The target is a tyrosine-specific protein phosphatase domain-containing protein from a viral metagenome.

Target sequence: MSKIIYTKDKKLYLGDAFDANNEIFLQEKNINTIICVAEDAKITLKNSKITIYNYDLQDTYECNISLYFDEIFNIIHKHDVVLVHCVAGISRSASFVIAYLMKYYELSLKDAFLYVKRKRDRICPNKKFMTYLYEYEFKLFGENSLTYDECINLFYYT

Starting minibinder: MSEELRRFLEEFKRRPGDFELEDPEDIELHEANTAANGGKPVFTRKQMQKIFERAGFEGDEAFDAILEAFDDQKRRQ

Backbone model:
């Protein structure tokens, strides 16, 4: 799992379904909250004191993940050691982590994406999810850091 | 992170009131935000970036240091 925020008072991890079901990793990192944002990545942990939030979302253009950006922001912000995951930690969970960073750190979409990419090189939100992030940036700041075409192709230029 | 940047970051976190902005628009906004924050200094992330850049800090290390400073500031509010 990838370290996105790692401070004295806040740890935010981005990971996959394996990470979310690995009790040894979760204990070693002191994960106390898991946010699952994939319908196809169910958690099967037993006897865990970890708080689990489930959002049954698809990695498809028909799934409007942006409806959950602010709700999931509040959950990430509320807890001190958080794992956000989907199946592969590439598209769904990466999108929510990028949205969190834009809102919390007042980062442009470009800067938030590049920061997460540096921490987890494999991220590649699907193009529709990049569109939702583009729209979220405008909602947050009243302007965009990229053209629409630059945004949906950002992975290919990085 | 270089030791110089770490020392600068720790001093910024310890005494943010010792750090000044140059642009009149930034100064005005900072004074208004500080007043709204009970007189405790508060900078935007972009204002922090300008302060770090003036001290000679750029690139990925500086970016990460600024995020740490911003997070520390928000936790104190």
């Amino acid at each position: 799992m990838s370290k996105i925020i790692y401070t004295k008072d806040k740890k935010l991890y981005l990971g996959d379904a394996f990470d979310a079901n690995n009790e040894i990793f979760l204990q070693e990192k002191n994960i106390n909250t898991i946010i699952c944002v994939a319908e196809d990545a169910k958690i099967t942990l037993k006897n865990s004191k970890i708080t689990i939030y489930n959002y049954d979302l698809q990695d498809t253009y028909e799934c409007n993940i942006s409806l959950y950006f602010d709700e999931i922001f509040n959950i990430i912000h509320k807890h001190d050691v958080v794992l956000v995951h989907c199946v592969a930690g590439i598209s769904r969970s990466a999108s929510f982590v990028i949205a969190y960073l834009m809102k919390y750190y007042e980062l442009s979409l470009k800067d938030a994406f590049l920061y997460v990419k540096r921490k987890r090189d494999r991220i590649c939100p699907n193009k529709k999810f990049m569109t939702y992030l583009y729209e979220y940036e405008f909602k947050l700041f009243g302007e965009n850091s990229l053209t629409y075409d630059e945004c949906i192709n950002l992975f290919y230029y990085t | 992170m270089s030791e110089e940047l770490r020392r600068f970051l720790e001093e910024f976190k310890r005494r943010p009131g010792d750090f000044e902005l140059e642009d009149p628009e930034d100064i005005e906004l900072h004074e208004a935000n500080t007043a709204a924050n009970g007189g405790k200094p508060v900078f935007t992330r972009k204002q922090m970036q300008k302060i770090f850049e003036r001290a000679g800090f750029e690139g990925d290390e500086a970016f990460d240091a600024i995020l740490e400073a911003f997070d520390d500031q928000k936790r104190r509010q």

All structures here, and all gains, losses and neutral effects, are computational estimates rather than measurements.

## Candidate 1

L67F, F70R and D71V changed the binder's fourth helix. Leu67 had packed against the target's Tyr105 and Tyr115, Phe70 against Tyr105 and Glu106, and Asp71 had hydrogen-bonded to Tyr104. The modelled interaction became much weaker, so the starting design remained the reference for comparison. No reliable pose emerged, leaving the responsible mutation unclear.

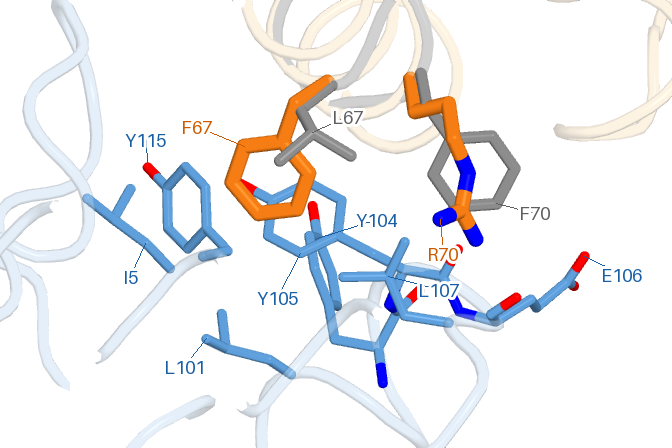
L67F and F70R are overlaid on the reference pose near the target's Tyr105 and Tyr115, with old side chains gray, new ones orange and target residues blue. The close-ups each come from a single predicted structure, whose polar contacts are dashed; the description keeps to bonds found in a majority of the models.

## Candidate 2

Next came K13I, R45V and D60E. Lys13 had no lasting target contact; Arg45, in the third helix, hydrogen-bonded to the target's backbone at Tyr105 and Glu106; Asp60, in the fourth, paired with Arg118. Predicted affinity increased, and this became the reference. Val45 packed against Tyr105 and Leu107, Glu60 formed a salt bridge with Lys119, and the binder's Glu68 gained a hydrogen bond to the Lys8 backbone. Nonpolar packing and longer acidic reach may both have helped.

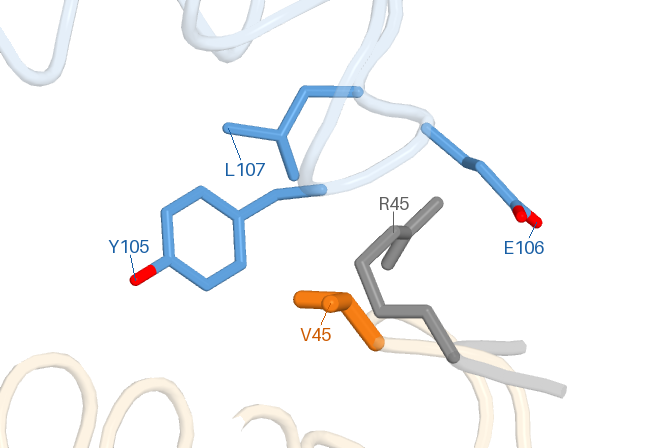
R45V is shown beside the target's Tyr105, Glu106 and Leu107.

## Candidate 3

F63M, D71E and R75K all lay in the fourth helix. Phe63 had touched the target's Leu107 and Tyr115, Asp71 had hydrogen-bonded to Thr7, Tyr104 and Tyr105, and Arg75 had paired with Asp9. The combination was computed to be strongly unfavorable. Met63 lost Leu107, Lys75 retained its salt bridge, and Glu71 held only Tyr104, suggesting that the longer acid fitted poorly.

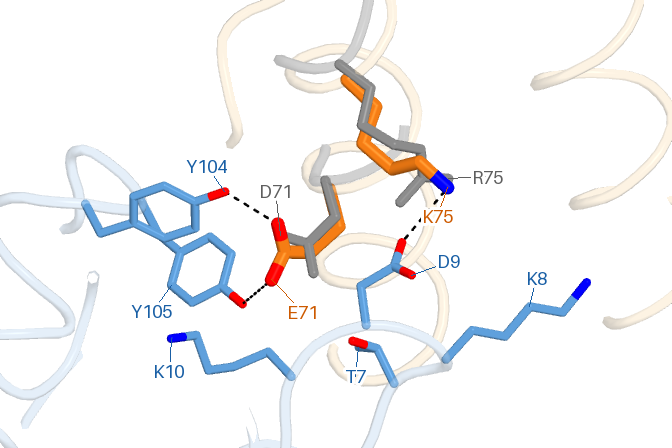
D71E and R75K appear with the target's Thr7, Asp9, Tyr104 and Tyr105.

## Candidate 4

K74R and R75K exchanged neighboring basic residues, which had formed salt bridges with the target's Glu106 and Asp9, respectively. The swap was predicted to destabilize the complex. Both bridges survived, but packing on Asp9 disappeared, as did the binder's Glu68 bond to Lys8. Shape evidently mattered alongside charge.

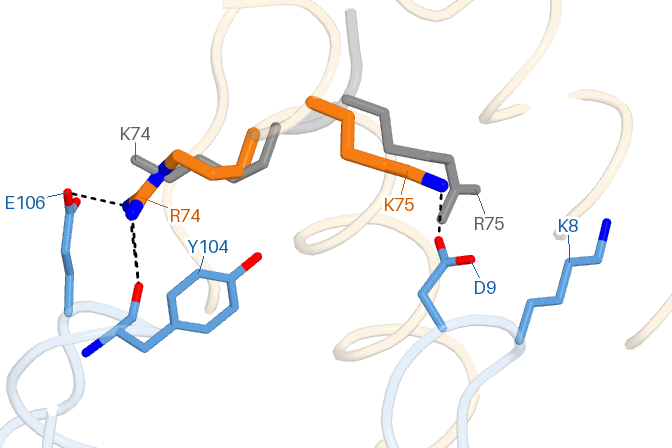
K74R and R75K are drawn with the target's Asp9, Tyr104 and Glu106.

## Candidate 5

F63H, E68I and D71Y replaced the ring lying on the target's Leu107 and Tyr115, the acid bonded to Lys8, and the acid bonded to Thr7, Tyr104 and Tyr105. Predicted affinity fell sharply. The binder had no dependable placement; perhaps losing both acids removed hydrogen bonds that oriented its helix.

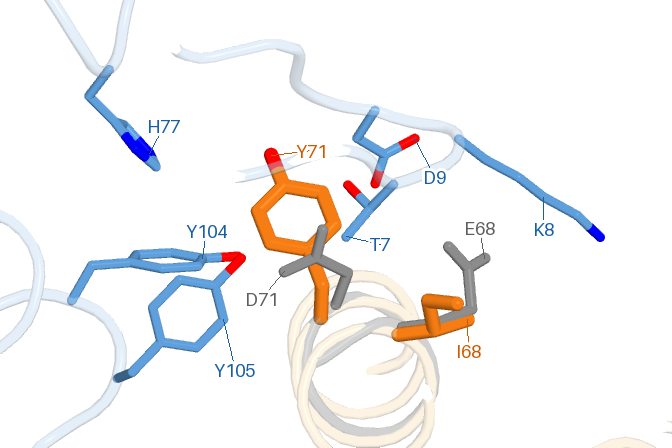
D71Y and E68I are overlaid on the reference pose near the target's Thr7, Lys8 and Tyr105.

## Candidate 6

F63L and E68M altered the residues contacting the target's Leu107 and Tyr115, and Thr7 and Lys8, respectively. The modelled interaction weakened. Leu63 touched only Tyr115, while Met68 merely grazed Thr7. Methionine lacks a carboxylate to accept a backbone hydrogen bond, which may have contributed.

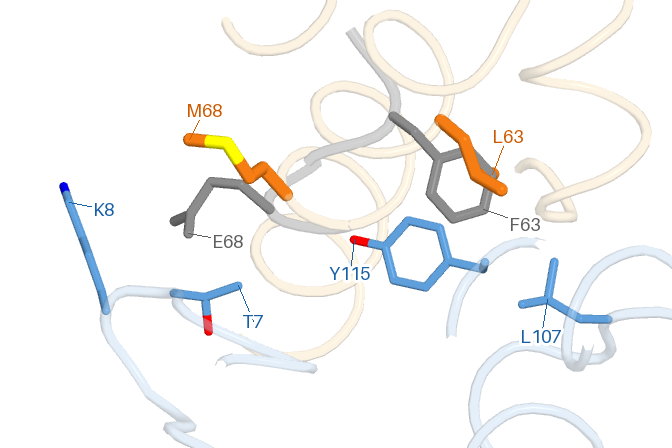
F63L and E68M are shown with the target's Thr7, Lys8, Leu107 and Tyr115.

## Candidate 7

E68D shortened the acid bonded to the target's Lys8, while K74I and R75I removed the partners of Glu106 and Asp9. A large destabilization was predicted. The binder shifted, Asp68 engaged Tyr115 and Lys119 instead, and the isoleucines could form no salt bridges. The lost polar contacts had probably helped hold the helix in register.

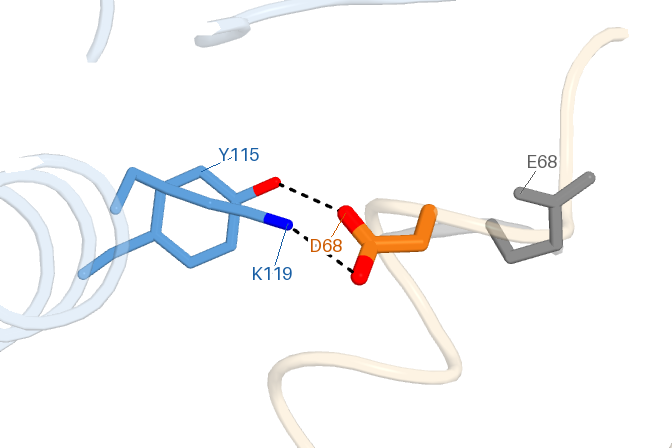
E68D appears near the target's Tyr115 and Lys119, with the old binder overlaid on the new pose.

## Candidate 8

E4R, in the first helix, and K40R, in a loop, changed residues without persistent target contacts. Predicted affinity was essentially unchanged, and the reference stayed. Neither arginine engaged the target, which likely explains the indifference.

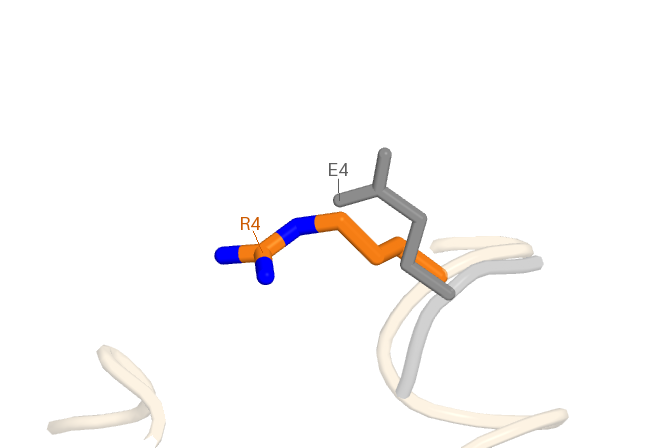
E4R is shown with no target residue close enough to draw.

## Candidate 9

L67A, F70M and K74H ran along one face of the fourth helix, where Leu67 had met the target's Tyr105 and Tyr115, Phe70 had met Tyr104 and Tyr105, and Lys74 had paired with Glu106. The modelled interaction grew far weaker. Placement became uncertain, plausibly because too little nonpolar surface remained against the tyrosines.

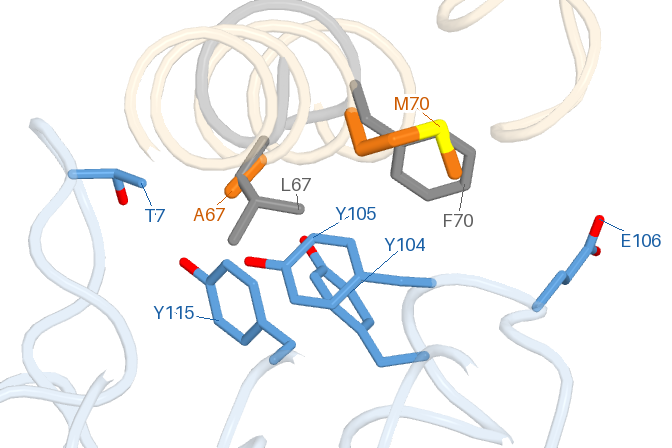
L67A and F70M are drawn with the target's Tyr104, Tyr105 and Tyr115.

## Candidate 10

E60L, F63L and D71N affected the salt bridge to the target's Lys119, the packing on Leu107 and Tyr115, and the hydrogen bonds around Thr7. The set was computed to be roughly neutral and was not kept. In a shifted pose, Leu60 packed against Leu114 and Arg118, Leu63 touched Tyr115, and Asn71 still hydrogen-bonded to Tyr105. New contacts apparently offset the losses.

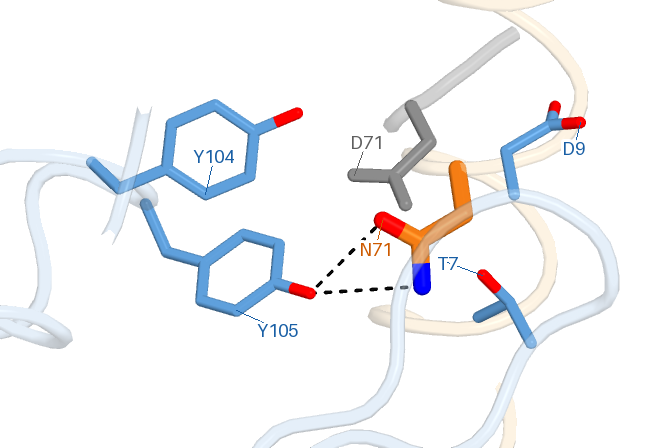
D71N is shown among the target's Thr7, Asp9, Tyr104 and Tyr105.

## Candidate 11

With V45I, E60R and F70Y, the residues replaced were Val45 on the target's Tyr105 and Leu107, Glu60 on Lys119, and Phe70 on Tyr104 and Tyr105. Predicted affinity decreased greatly. No pose could be trusted, though repulsion of Arg60 by the target's Arg118 and Lys119 is a plausible contributor.

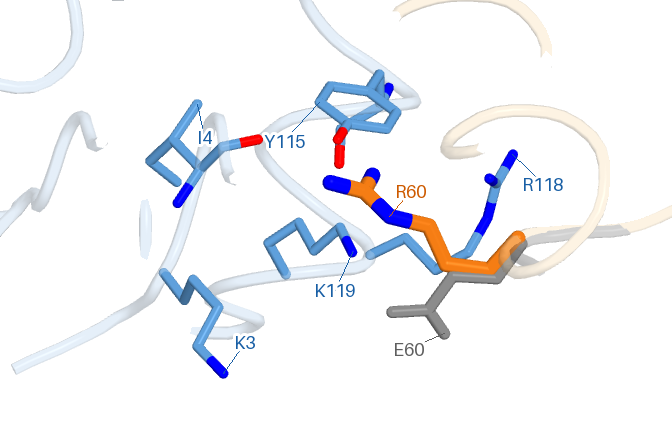
E60R is overlaid on the reference pose beside the target's Arg118 and Lys119.

## Candidate 12

L67Y and K74F introduced rings where leucine had touched the target's Tyr105 and Tyr115, and lysine Tyr104 and Glu106. The pair was predicted to destabilize the complex severely. Tyr67 kept leucine's partners, but Phe74 found none, and the binder's Phe63 lost Leu107. Crowding and the missing salt bridge may have compounded each other.

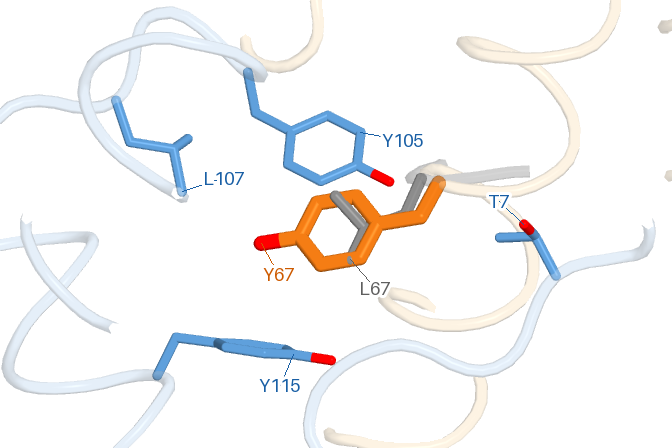
L67Y appears with the target's Tyr105, Leu107 and Tyr115.

## Candidate 13

L67Y again replaced the leucine against the target's Tyr105 and Tyr115, now with K46R at a third-helix lysine paired with Asp111. This was computed to be unfavorable. Arg46 preserved the bridge, but the binder's Phe63 again lost Leu107, and its Asp64 lost a hydrogen bond to Tyr115. The recurring loss suggests that Tyr67 disturbed its neighbors.

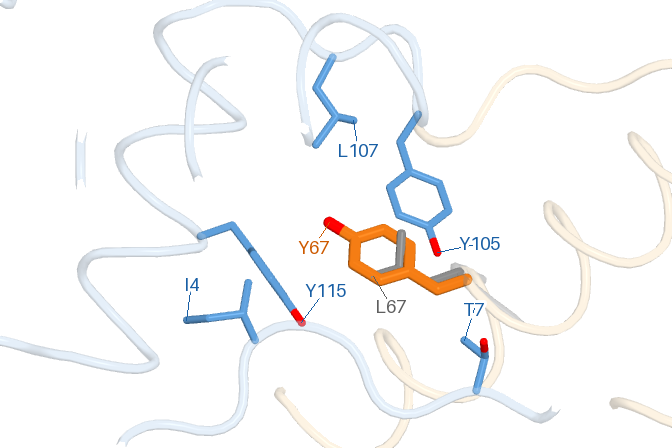
L67Y is drawn near the target's Ile4, Tyr105, Leu107 and Tyr115.

## Candidate 14

E25A changed a second-helix residue with no regular target contact, and F63M the ring on the target's Leu107 and Tyr115. The modelled interaction became stronger, making this the new reference. Ala25 made no steady contact and Met63 touched only Tyr115, so contacts do not explain the gain. Still, F63M alone now seemed unlikely to explain candidate 3.

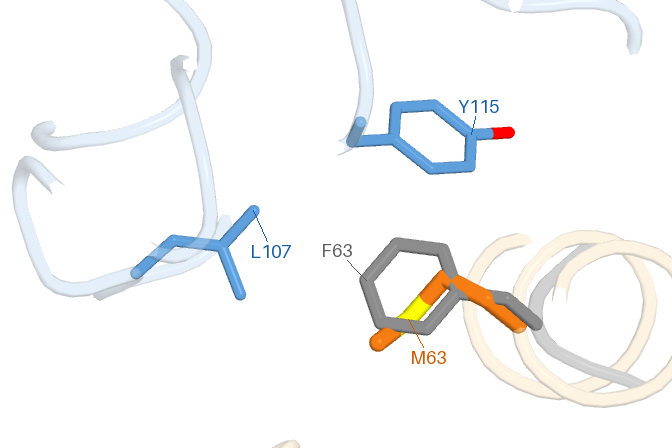
F63M is shown beside the target's Leu107 and Tyr115.

## Candidate 15

V45L, E60D and D71V replaced Val45 on the target's Tyr105 and Leu107, Glu60 on Arg118 and Lys119, and Asp71, hydrogen-bonded to Thr7 and Tyr105. Predicted affinity dropped steeply. Leu45 lost Tyr105, Asp60 paired with Arg118 rather than Lys119, and Val71 packed on Tyr104 and Tyr105. Valine's inability to replace the side-chain hydrogen bonds was a likely cost.

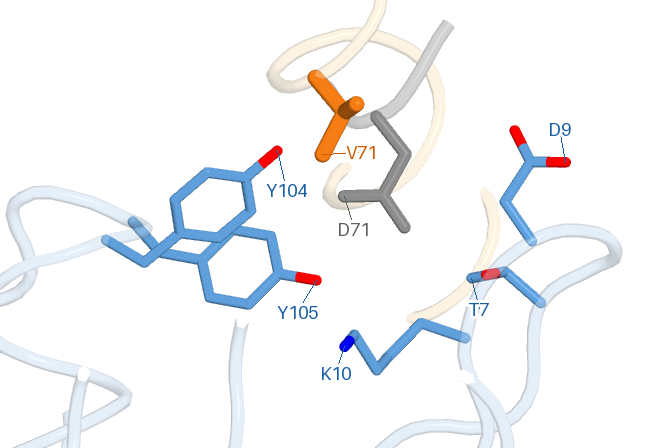
D71V appears with the target's Thr7, Tyr104 and Tyr105.

## Candidate 16

V45A, E60W and K74I altered the valine on the target's Tyr105 and Leu107, the acid paired with Lys119, and a lysine now only brushing Tyr104. Destabilization was predicted. Ala45 and Ile74 made only faint contact, and Trp60 lay against Arg118. Its packing probably could not repay the lost valine contacts and salt bridge.

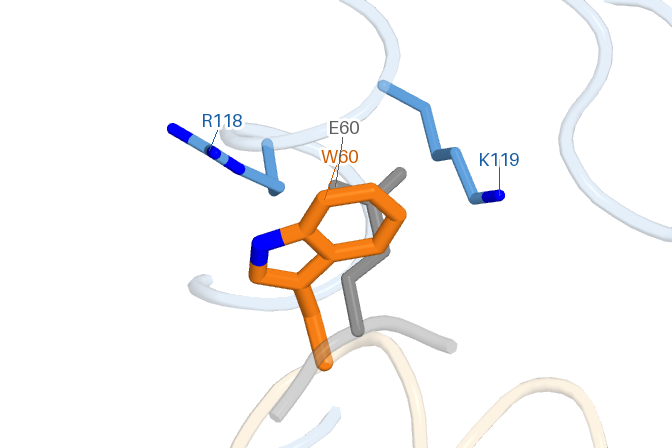
E60W is drawn beside the target's Arg118 and Lys119.

## Candidate 17

V45P, D64E and L67F came next. Val45 had touched the target's Tyr105 and Leu107, Asp64 had bonded to Tyr115 and Lys119, and Leu67 had rested on Tyr105 and Tyr115. The combination was computed to be favorable and became the reference. Pro45 packed against Tyr105 and Glu106, Glu64 kept the Lys119 bridge, and Phe67 additionally reached Ile5, Leu101 and Leu107. The ring probably filled this hydrophobic pocket better, without tyrosine's polar hydroxyl, though no mutation was isolated. Unlike in candidate 1, it had the binder's Met63, Phe70 and Asp71 as neighbors.

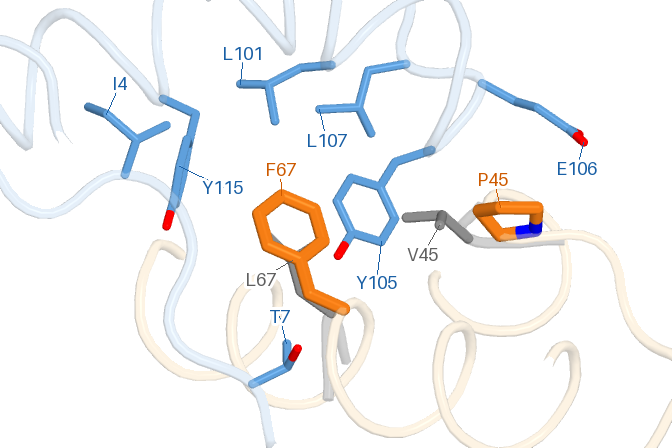
L67F and V45P are shown with the target's Leu101, Tyr105, Glu106, Leu107 and Tyr115.

## Candidate 18

P45K and K46R changed the proline on the target's Tyr105 and Glu106 and a lysine skimming Asp111. The modelled interaction weakened markedly. Arg46 had no stable partner, while Lys45 kept proline's contacts and added Leu107 and a backbone hydrogen bond to Glu106. The contacts leave this loss unexplained.

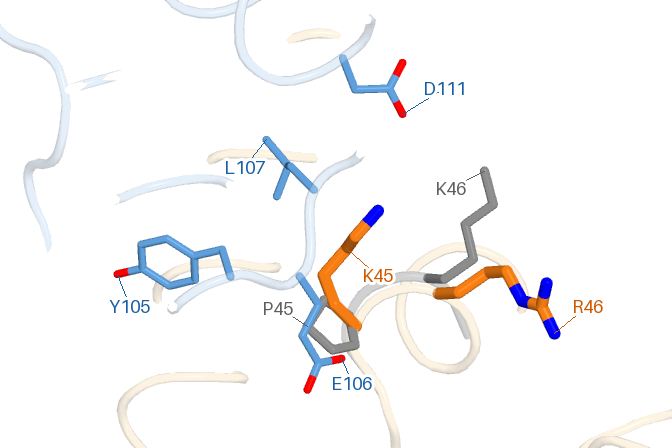
P45K and K46R appear with the target's Tyr105, Glu106, Leu107 and Asp111.

## What the predictions favor

Candidate 17 was the best overall, with a confidently modelled interface and much higher predicted affinity than the start. It carried K13I, E25A, R45P, D60E, F63M, D64E and L67F.

Final sequence: MSEELRRFLEEFIRRPGDFELEDPADIELHEANTAANGGKPVFTPKQMQKIFERAGFEGEEAMEAIFEAFDDQKRRQ

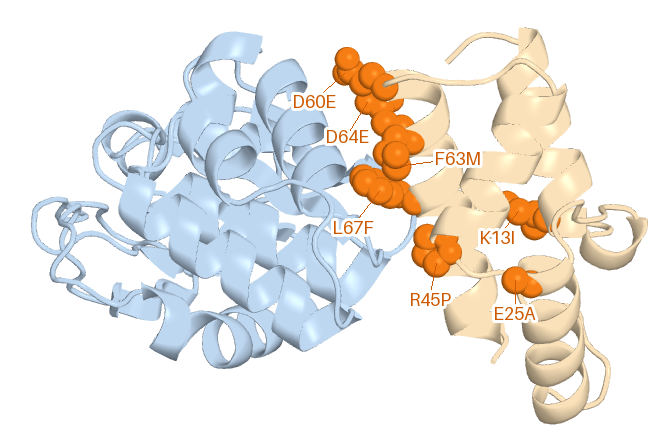
The final complex shows the target in pale blue and the binder in pale orange, with side chains that differ from the start as orange spheres.

The predictions favored a nonpolar center on the binder's fourth helix: Phe67 in the target's pocket of Ile5, Leu101, Tyr105, Leu107 and Tyr115, flanked by Met63 and by Phe70 against Tyr104 and Tyr105. A compact nonpolar residue, proline or valine, suited binder position 45.

Around that center, they favored polar side chains of suitable length. The binder's Glu60 and Glu64 paired with the target's Lys119, Glu68 bonded to the Lys8 backbone, and Arg75 paired with Asp9, while Lys74 was best left alone. Asp71 hydrogen-bonded to Thr7, Tyr104 and Tyr105 despite the nearby negative charge of Asp9; asparagine there was tolerated in one combination.

The computed results argued against a positive charge at binder positions 45 or 60, tyrosine or alanine at 67, replacing Phe70 or Glu68, and longer or nonpolar residues at 71. Because mutations always came in groups, these preferences remain inferences.